# Nanobody variants against UPF0342 protein GX532_01655

Target, UPF0342 protein GX532_01655 from Bacillota: MIYDQAHKLARAIRASSEYRDLKAAQKQLEKNEESQKVLHDFQAKQFEIQTLQMLGQEVSLEKKEEFEKMSEVLQFHPTVQDYLQAEYRMIKIMGDIQKIITDALGLDRFEVEE

Starting nanobody (both chains numbered sequentially): QVQLVESGGGVVQTGDSLMLSCTVSGHTLSIHIAGWFRQTPRKQREFVAAISLSGGRTIYGNSVKGRFTVSRDNAKNMVYLRMNSLKPEDTAVYFCAVSRLPVRPSEDEEDYDYWGQGTQVTVSS

Computed backbone of the complex, before any changes:
């Protein structure tokens, strides 16, 4: 019963416009090596900053400014922007689903902060 | 987790200026775009303004373009809305919102992750 419902949910997500947009954005990104490098460099910097925060280390002003400049470059790469937006919207759906489940079970007291 | 607190609201006269502030605290390095929305009791929430992480891109709702300016100070984790030439139609509760969306400012409420409690702006005739 639980796993039958999980499979139905997975099929609904696969049929969503959010999933379709993500797959379409991935296909367009695969056609452009320059955009792939821009995305990779942006995500690597984002991961570096997130890691420093998780370790409790201060992120320097220089590194924050570098990341802001990388974010500005994204405006010239619409395939990267479309991918990041589609990814963001998919992550929100998955988070919303998790919230629905945790609320129904009364597990909010063990909720992990992001 | 991110918290937002708006301040600077109040009662003013038609033609006056007012500046709203939004203090962003918590895990702020994951926050990219920021925006302002407003709500009257009888209408759906209306988009006012949004700004990119660097501040280099801004967008405005049609009813406020030319009168309002959105800005931010990332060193202080502050977002601002300067409101000039206020009209009675600008009377509303103003909400600050921020998002993990890294790319373009958005007028869509669904693209914002964290919201403040709102601050009242009342513009008298």
């Amino acid at each position: 019963m639980i796993y039958d419902q999980a499979h139905k949910l997975a099929r609904a997500i696969r049929a969503s416009s959010e999933y379709r947009d993500l797959k379409a954005a991935q296909k367009q990104l695969e056609k452009n090596e320059e955009s792939q490098k821009v995305l990779h460099d942006f995500q690597a910097k984002q991961f570096e900053i997130q890691t420093l925060q998780m370790l409790g280390q201060e992120v320097s002003l220089e590194k924050k400014e570098e990341f802001e400049k990388m974010s500005e470059v994204l405006q010239f790469h619409p395939t990267v922007q479309d991918y990041l937006q589609a990814e963001y919207r998919m992550i929100k759906i998955m988070g919303d689903i998790q919230k629905i489940i945790t609320d129904a079970l009364g597990l909010d007291r063990f909720e992990v902060e992001e | 987790q991110v918290q937002l607190v708006e301040s600077g609201g109040g009662v003013v006269q038609t033609g006056d200026s007012l500046m709203l502030s939004c203090t962003v605290s918590g895990h702020t390095l994951s926050i990219h775009i920021a925006g302002w929305f407003r709500q009257t009791p009888r209408k759906q929430r209306e988009f006012v303004a949004a700004i990119s992480l660097s501040g280099g891109r801004t967008i405005y709702g049609n009813s406020v373009k030319g009168r309002f300016t959105v800005s931010r100070d990332n060193a202080k984790n502050m977002v601002y809305l300067r409101m000039n030439s206020l009209k009675p139609e600008d009377t509303a509760v103003y909400f600050c919102a921020v998002s993990r969306l890294p790319v373009r400012p958005s007028e869509d409420e669904e693209d914002y992750d964290y919201w403040g409690q709102g601050t009242q702006v009342t513009v008298s005739s």

All structures and binding effects here are predicted by computer, not measured in a laboratory.

## Variant 1

Q: How is the predicted effect of L to F at position 29, with V to Q at 103, best classified: enhancing, neutral or detrimental?

A: Detrimental. In CDR1, L29 nestles against the target's Q53, V59 and K64, whereas the bulkier F keeps only Q53 and picks up Q50. In CDR3, position 103 trades the target's Q81 and L84 for L74. Either larger side chain may fit less well.

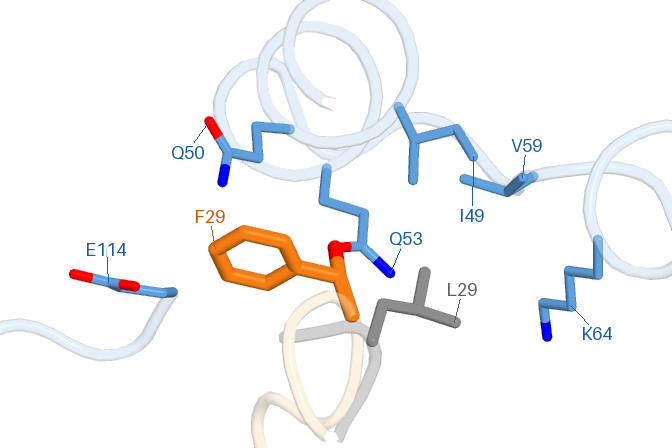
L to F at position 29 near the target's Q53, V59 and K64, with the old side chain gray, the new orange and target residues blue. Here and below, any dashes link polar atoms that lie close in one sampled model; some don't hold up in repeat predictions, and the text doesn't count them.

## Variant 2

Q: Is predicted binding enhanced by D to Y at position 111 and Y to K at 114?

A: No, it is greatly diminished, and no reliable binding arrangement emerges. D111 in CDR3 forms a salt bridge with the target's R89 and a backbone hydrogen bond to Y88, while the nanobody's Y114 has no lasting contact. Losing the charge pair is a plausible cause.

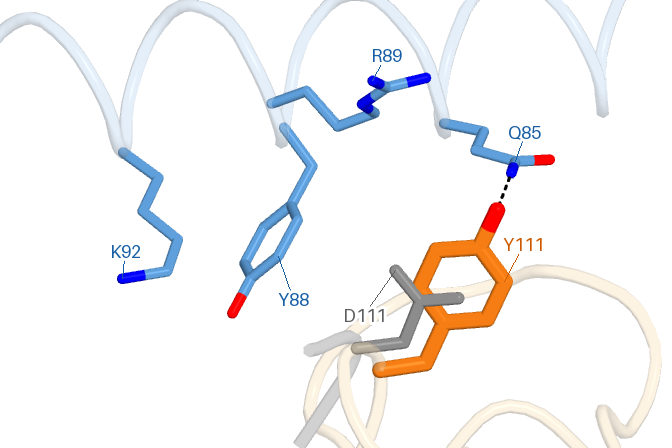
D to Y at position 111 beside the target's Y88 and R89.

## Variant 3

Q: Do S to T at position 106 and D to P at 108 reduce the predicted hold on the target?

A: No, the hold is about the same. Neither original CDR3 residue engages the target consistently. Both replacements only graze its R89, with T106 also brushing Q85, so they probably lie too far out to matter much.

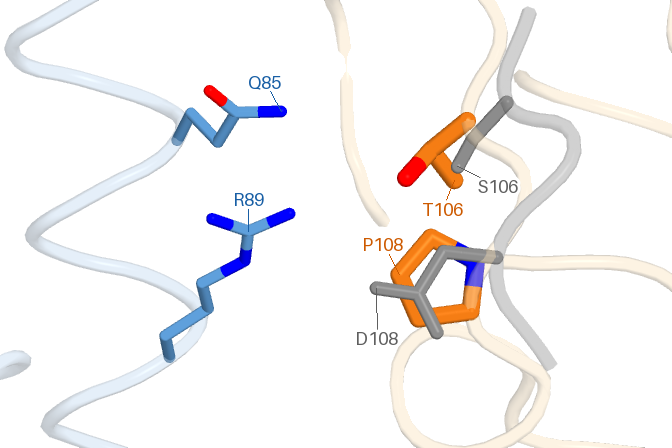
S to T at position 106 and D to P at 108 near the target's Q85 and R89.

## Variant 4

Q: Is V to S at position 103, with D to P at 108, a predicted upgrade over the current lead?

A: Yes, it's an upgrade, and both mutations carry forward. Position 103 lets go of the target's L84 but stays against Q81, a polar neighbor that may suit a small hydroxyl group. P108 makes no regular contact and was part of a neutral pair in variant 3, so S103 is the likelier contributor, though it is not tested alone.

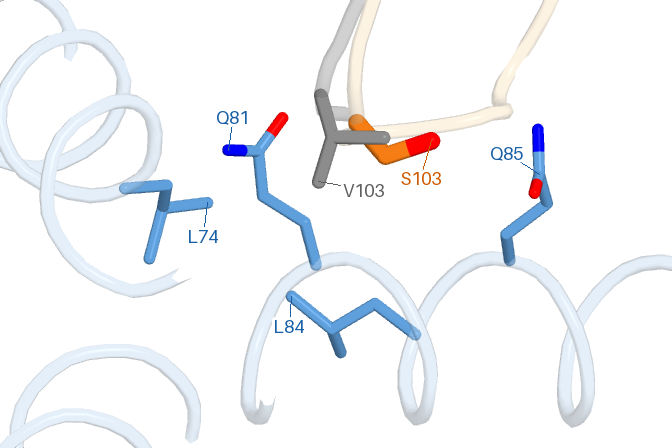
V to S at position 103 beside the target's Q81 and L84.

## Variant 5

Q: Would L to I at position 101 and D to F at 113 be a step backward?

A: Yes, predicted binding worsens sharply, and the nanobody cannot be placed with confidence. In the current lead, CDR3's L101 rests against the target's Q85 and Y88, while D113 hydrogen-bonds to Y88 and pairs with K92. F can supply neither polar interaction, and I branches nearer the backbone, which may disturb the fit.

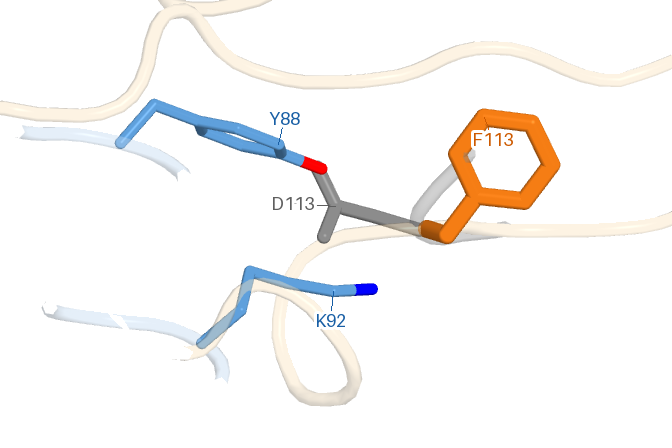
D to F at position 113, overlaid on the earlier pose, near the target's Y88 and K92.

## Variant 6

Q: Assume R to E at position 100 and L to F at 101 are introduced. Is binding predicted to drop?

A: Yes, steeply, leaving no dependable model of the complex. R100 in CDR3 only skims the target's Y88 in the current lead. L101 sits closely against Q85 and Y88, where a rigid ring may be hard to accommodate, but the charge reversal could also contribute.

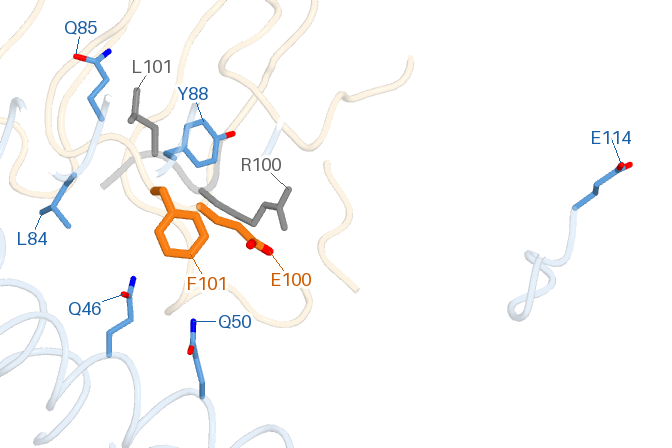
R to E at position 100 and L to F at 101 near the target's Q85 and Y88.

## Variant 7

Q: Are L to Q at position 29 and D to L at 111 predicted to be enhancing, neutral or detrimental?

A: Strongly detrimental, with no convincing docked structure. Polar Q replaces a leucine lying among the target's I49, Q53, V59 and K64, a partly greasy patch. L111 cannot form the salt bridge to the target's R89. Either loss could be responsible.

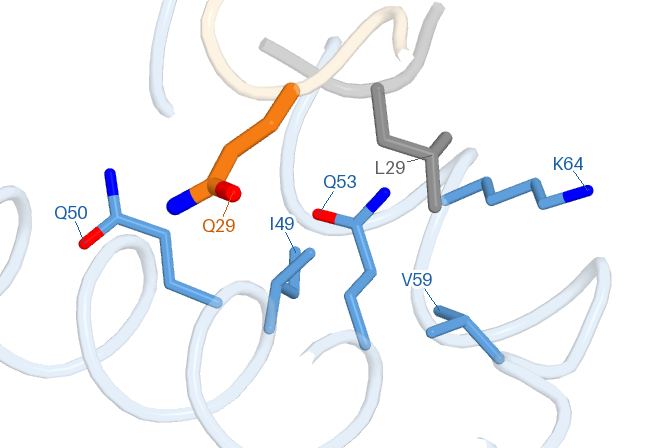
L to Q at position 29, overlaid on the earlier pose, among the target's I49, Q53, V59 and K64.

## Variant 8

Q: Is predicted binding enhanced by S to N at position 30, R to G at 57 and R to E at 100?

A: Yes, enhanced, and this becomes the current lead. S30 in CDR1 has no stable partner, but N30's amide hydrogen-bonds to the target's Q53. G57 in CDR2 gives up only faint contacts with Q75 and Q81, and E100 skims Y88 as R did. The new bond may help, although the nanobody's L53 loses the target's F67 and E68, and no mutation is isolated. E100's presence here casts suspicion on F101 in variant 6.

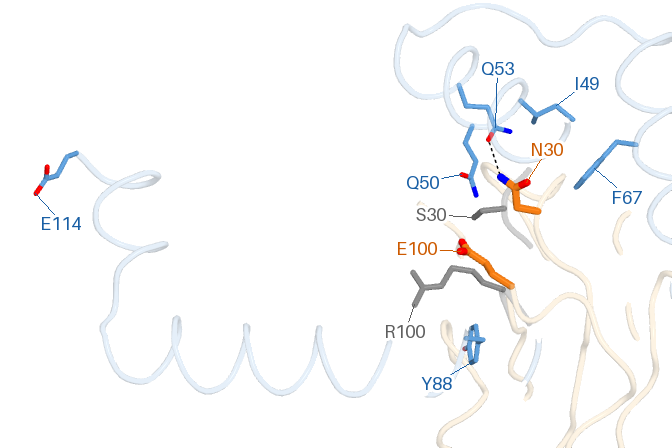
S to N at position 30 and R to E at 100, with the target's Q53 and Y88.

## Variant 9

Q: Do P to V at position 102, S to A at 103 and R to T at 104 reduce the predicted hold?

A: Yes, the hold is much reduced, and the binding position becomes uncertain. In the current lead's CDR3, P102 meets the target's hydrophobic F42 and L84, S103 hydrogen-bonds to the backbone of Q81, and R104 pairs with D82. The variant removes a rigid ring, a hydroxyl and a positive charge together, so the cause cannot be narrowed down.

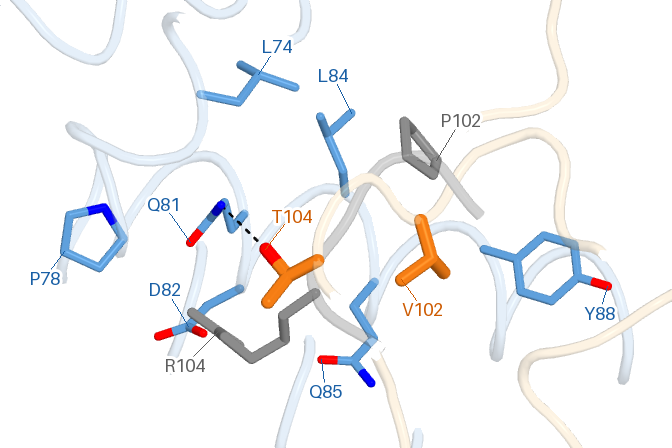
P to V at position 102 and R to T at 104 near the target's Q81, D82 and L84.

## Variant 10

Q: Is L to M at position 101, with P to Y at 108, a predicted upgrade?

A: Yes, it's an upgrade and the new current lead. M101 keeps leucine's contacts with the target's Q85 and Y88, and S103 now reaches Q85 too, although S99 loses its hydrogen bond to Y88. Y108 only brushes R89, as P did. Flexible, unbranched methionine may settle in better, but the contacts do not clearly explain the gain.

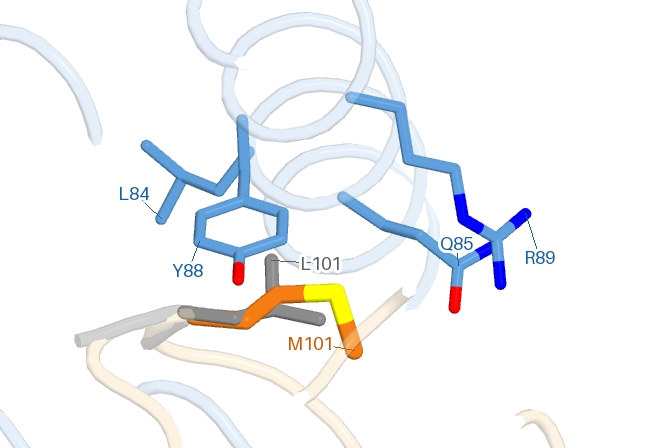
L to M at position 101 beside the target's Q85 and Y88.

## Variant 11

Q: Would S to V at position 103, S to T at 106 and Y to D at 108 be a step backward?

A: Yes, predicted binding worsens greatly. V103 touches the target's Q81, L84 and Q85 but loses serine's hydrogen bond to the Q81 backbone. T106 stays marginal, and D108 gains a salt bridge to R89. That hydrogen bond may be worth more than the added contacts.

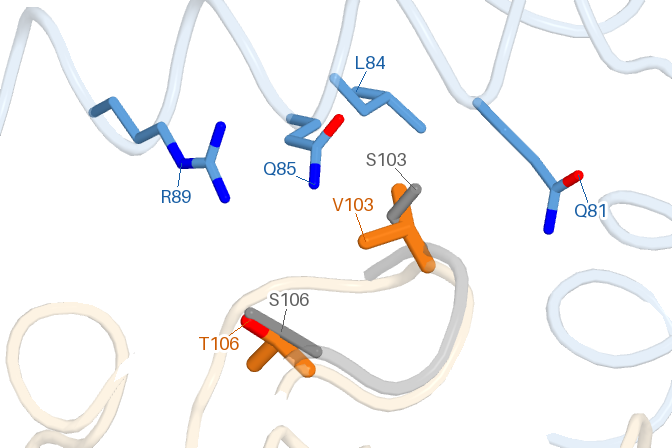
S to V at position 103 and S to T at 106 near the target's Q81, Q85 and R89.

## Variant 12

Q: Assume S to I at position 99 and R to D at 104. Is binding predicted to drop?

A: Yes, heavily, and no trustworthy complex results. R104 lies along the target's Q81 and pairs with D82, so an aspartate there would face a like charge. Repulsion is a reasonable guess, though I99 also adds bulk in CDR3 where serine just reaches the target's Y88.

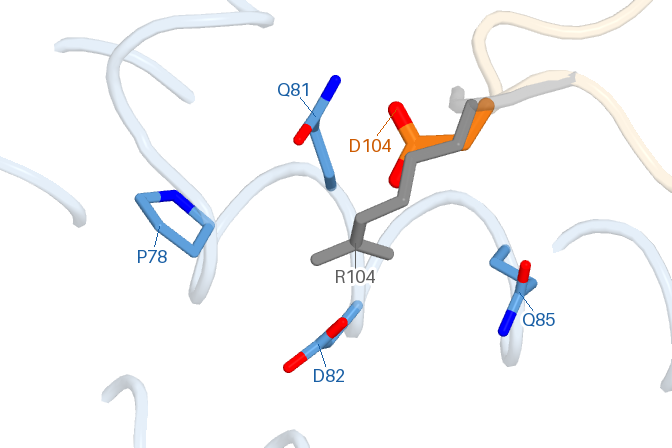
R to D at position 104, overlaid on the earlier pose, near the target's Q81 and D82.

## Variant 13

Q: How does the prediction classify M to L at position 101 with D to E at 111?

A: As strongly detrimental. L101 touches the same target residues as M, Q85 and Y88. The longer E111 keeps its bonds to Y88 and R89 and adds one to Q85, while S103 loses touch with Q85. These contacts do not account for so large a decline.

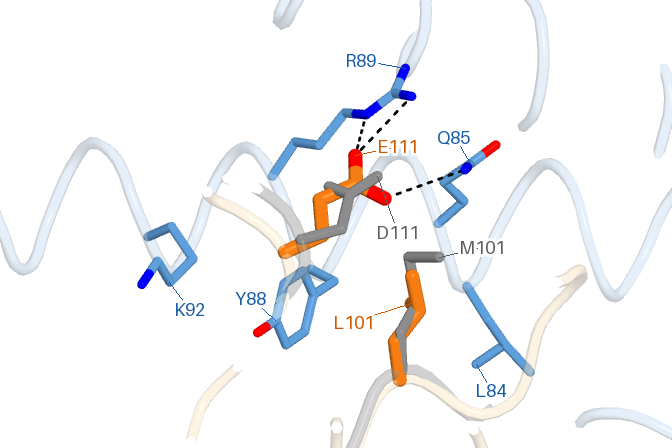
M to L at position 101 and D to E at 111 near the target's Q85, Y88 and R89.

## Variant 14

Q: Is predicted binding enhanced by N to L at position 30, S to W at 99 and Y to W at 108?

A: No, it is severely diminished, with no credible placement on the target. L30 cannot make asparagine's hydrogen bond to the target's Q53. The tryptophans add bulk where the old residues only graze Y88 and R89, and crowding seems especially possible in place of small S99.

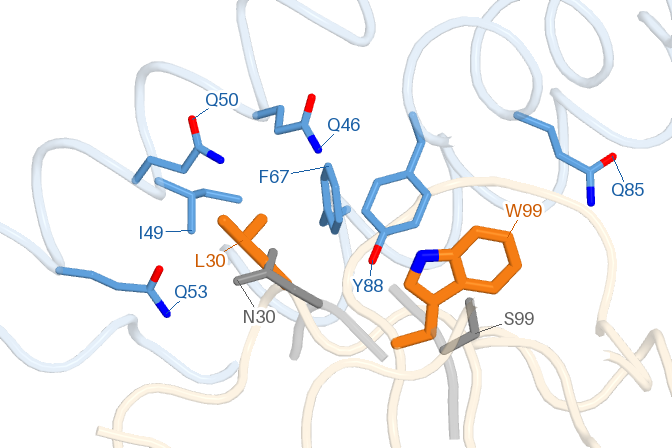
N to L at position 30 and S to W at 99, with the target's Q53 and Y88.

## Variant 15

Q: Do H to V at position 32, S to H at 54 and D to Q at 113 reduce the predicted hold?

A: Yes, by a wide margin. In CDR1, V32 loses histidine's contacts with the target's aromatic F42 and F67. In CDR2, position 54 keeps the target's S71 but swaps E72 for E68. Uncharged Q113 still touches Y88, without the hydrogen bond or the K92 salt bridge. The nanobody's S103, E110 and D111 also lose hydrogen bonds, suggesting wider loosening.

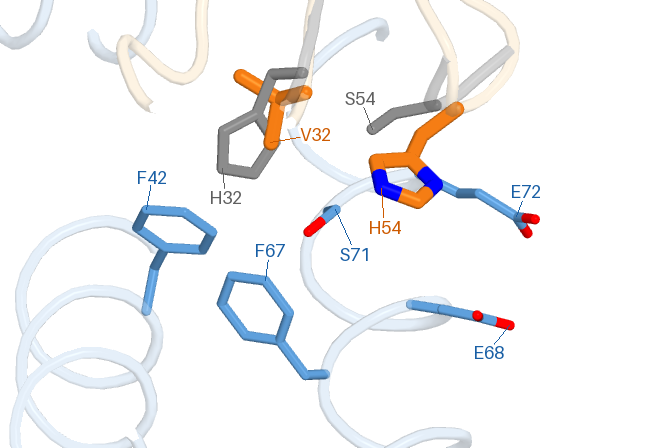
H to V at position 32 and S to H at 54 near the target's F42, F67, E68 and S71.

## Variant 16

Q: Is E to L at position 100, with S to D at 103, a predicted upgrade?

A: No, it's a major downgrade. Position 100 remains at the fringe of the target's Y88. D103 touches L74 and hydrogen-bonds to Q81, but loses serine's bond to that residue's backbone and its Q85 contact. A charge beside hydrophobic L74 may be costly.

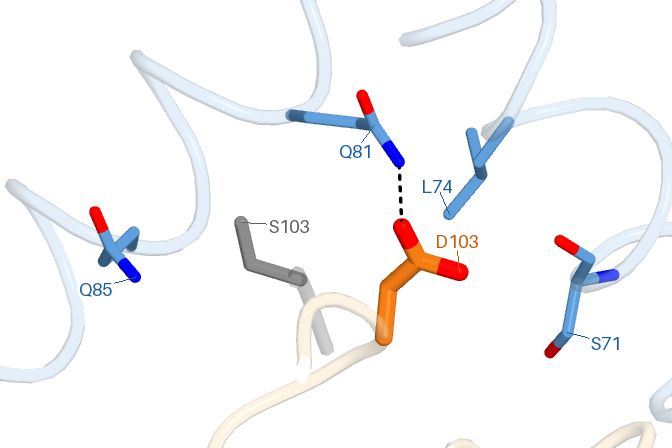
S to D at position 103 near the target's L74, Q81 and Q85.

## What the predictions favor

Variant 10 is the best design, with a confidently modelled interface and far better predicted binding than the start. It carries N30, G57, E100, M101, S103 and Y108.

Final nanobody: QVQLVESGGGVVQTGDSLMLSCTVSGHTLNIHIAGWFRQTPRKQREFVAAISLSGGGTIYGNSVKGRFTVSRDNAKNMVYLRMNSLKPEDTAVYFCAVSEMPSRPSEYEEDYDYWGQGTQVTVSS

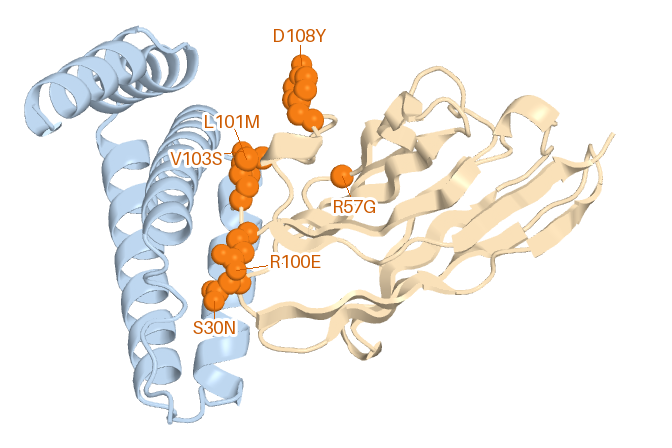
The final complex, with the target pale blue, the nanobody pale orange and side chains that differ from the start as orange spheres.

Mutations always come in groups here, so each preference is an inference. On this largely helical site, the predictions favor a CDR3 with flexible, hydrophobic M101 against the target's Q85 and Y88, P102 against F42 and L84, and small, polar S103 bonding to the Q81 backbone. They also favor matched charges: the nanobody's R104, D111 and D113 opposite the target's D82, R89 and K92.

In CDR1, they favor aliphatic L29 by the target's I49, K64 and F67, a hydrogen-bonding amide at 30 for Q53, and the H32 ring by F42 and F67. In CDR2, small S54 suits the target's S71 and E72.

The predictions argue against removing or reversing the paired charges, enlarging 99 or 103, and placing I or F at 101. Extra contacts alone are a poor guide, since even a new salt bridge can accompany much weaker predicted binding.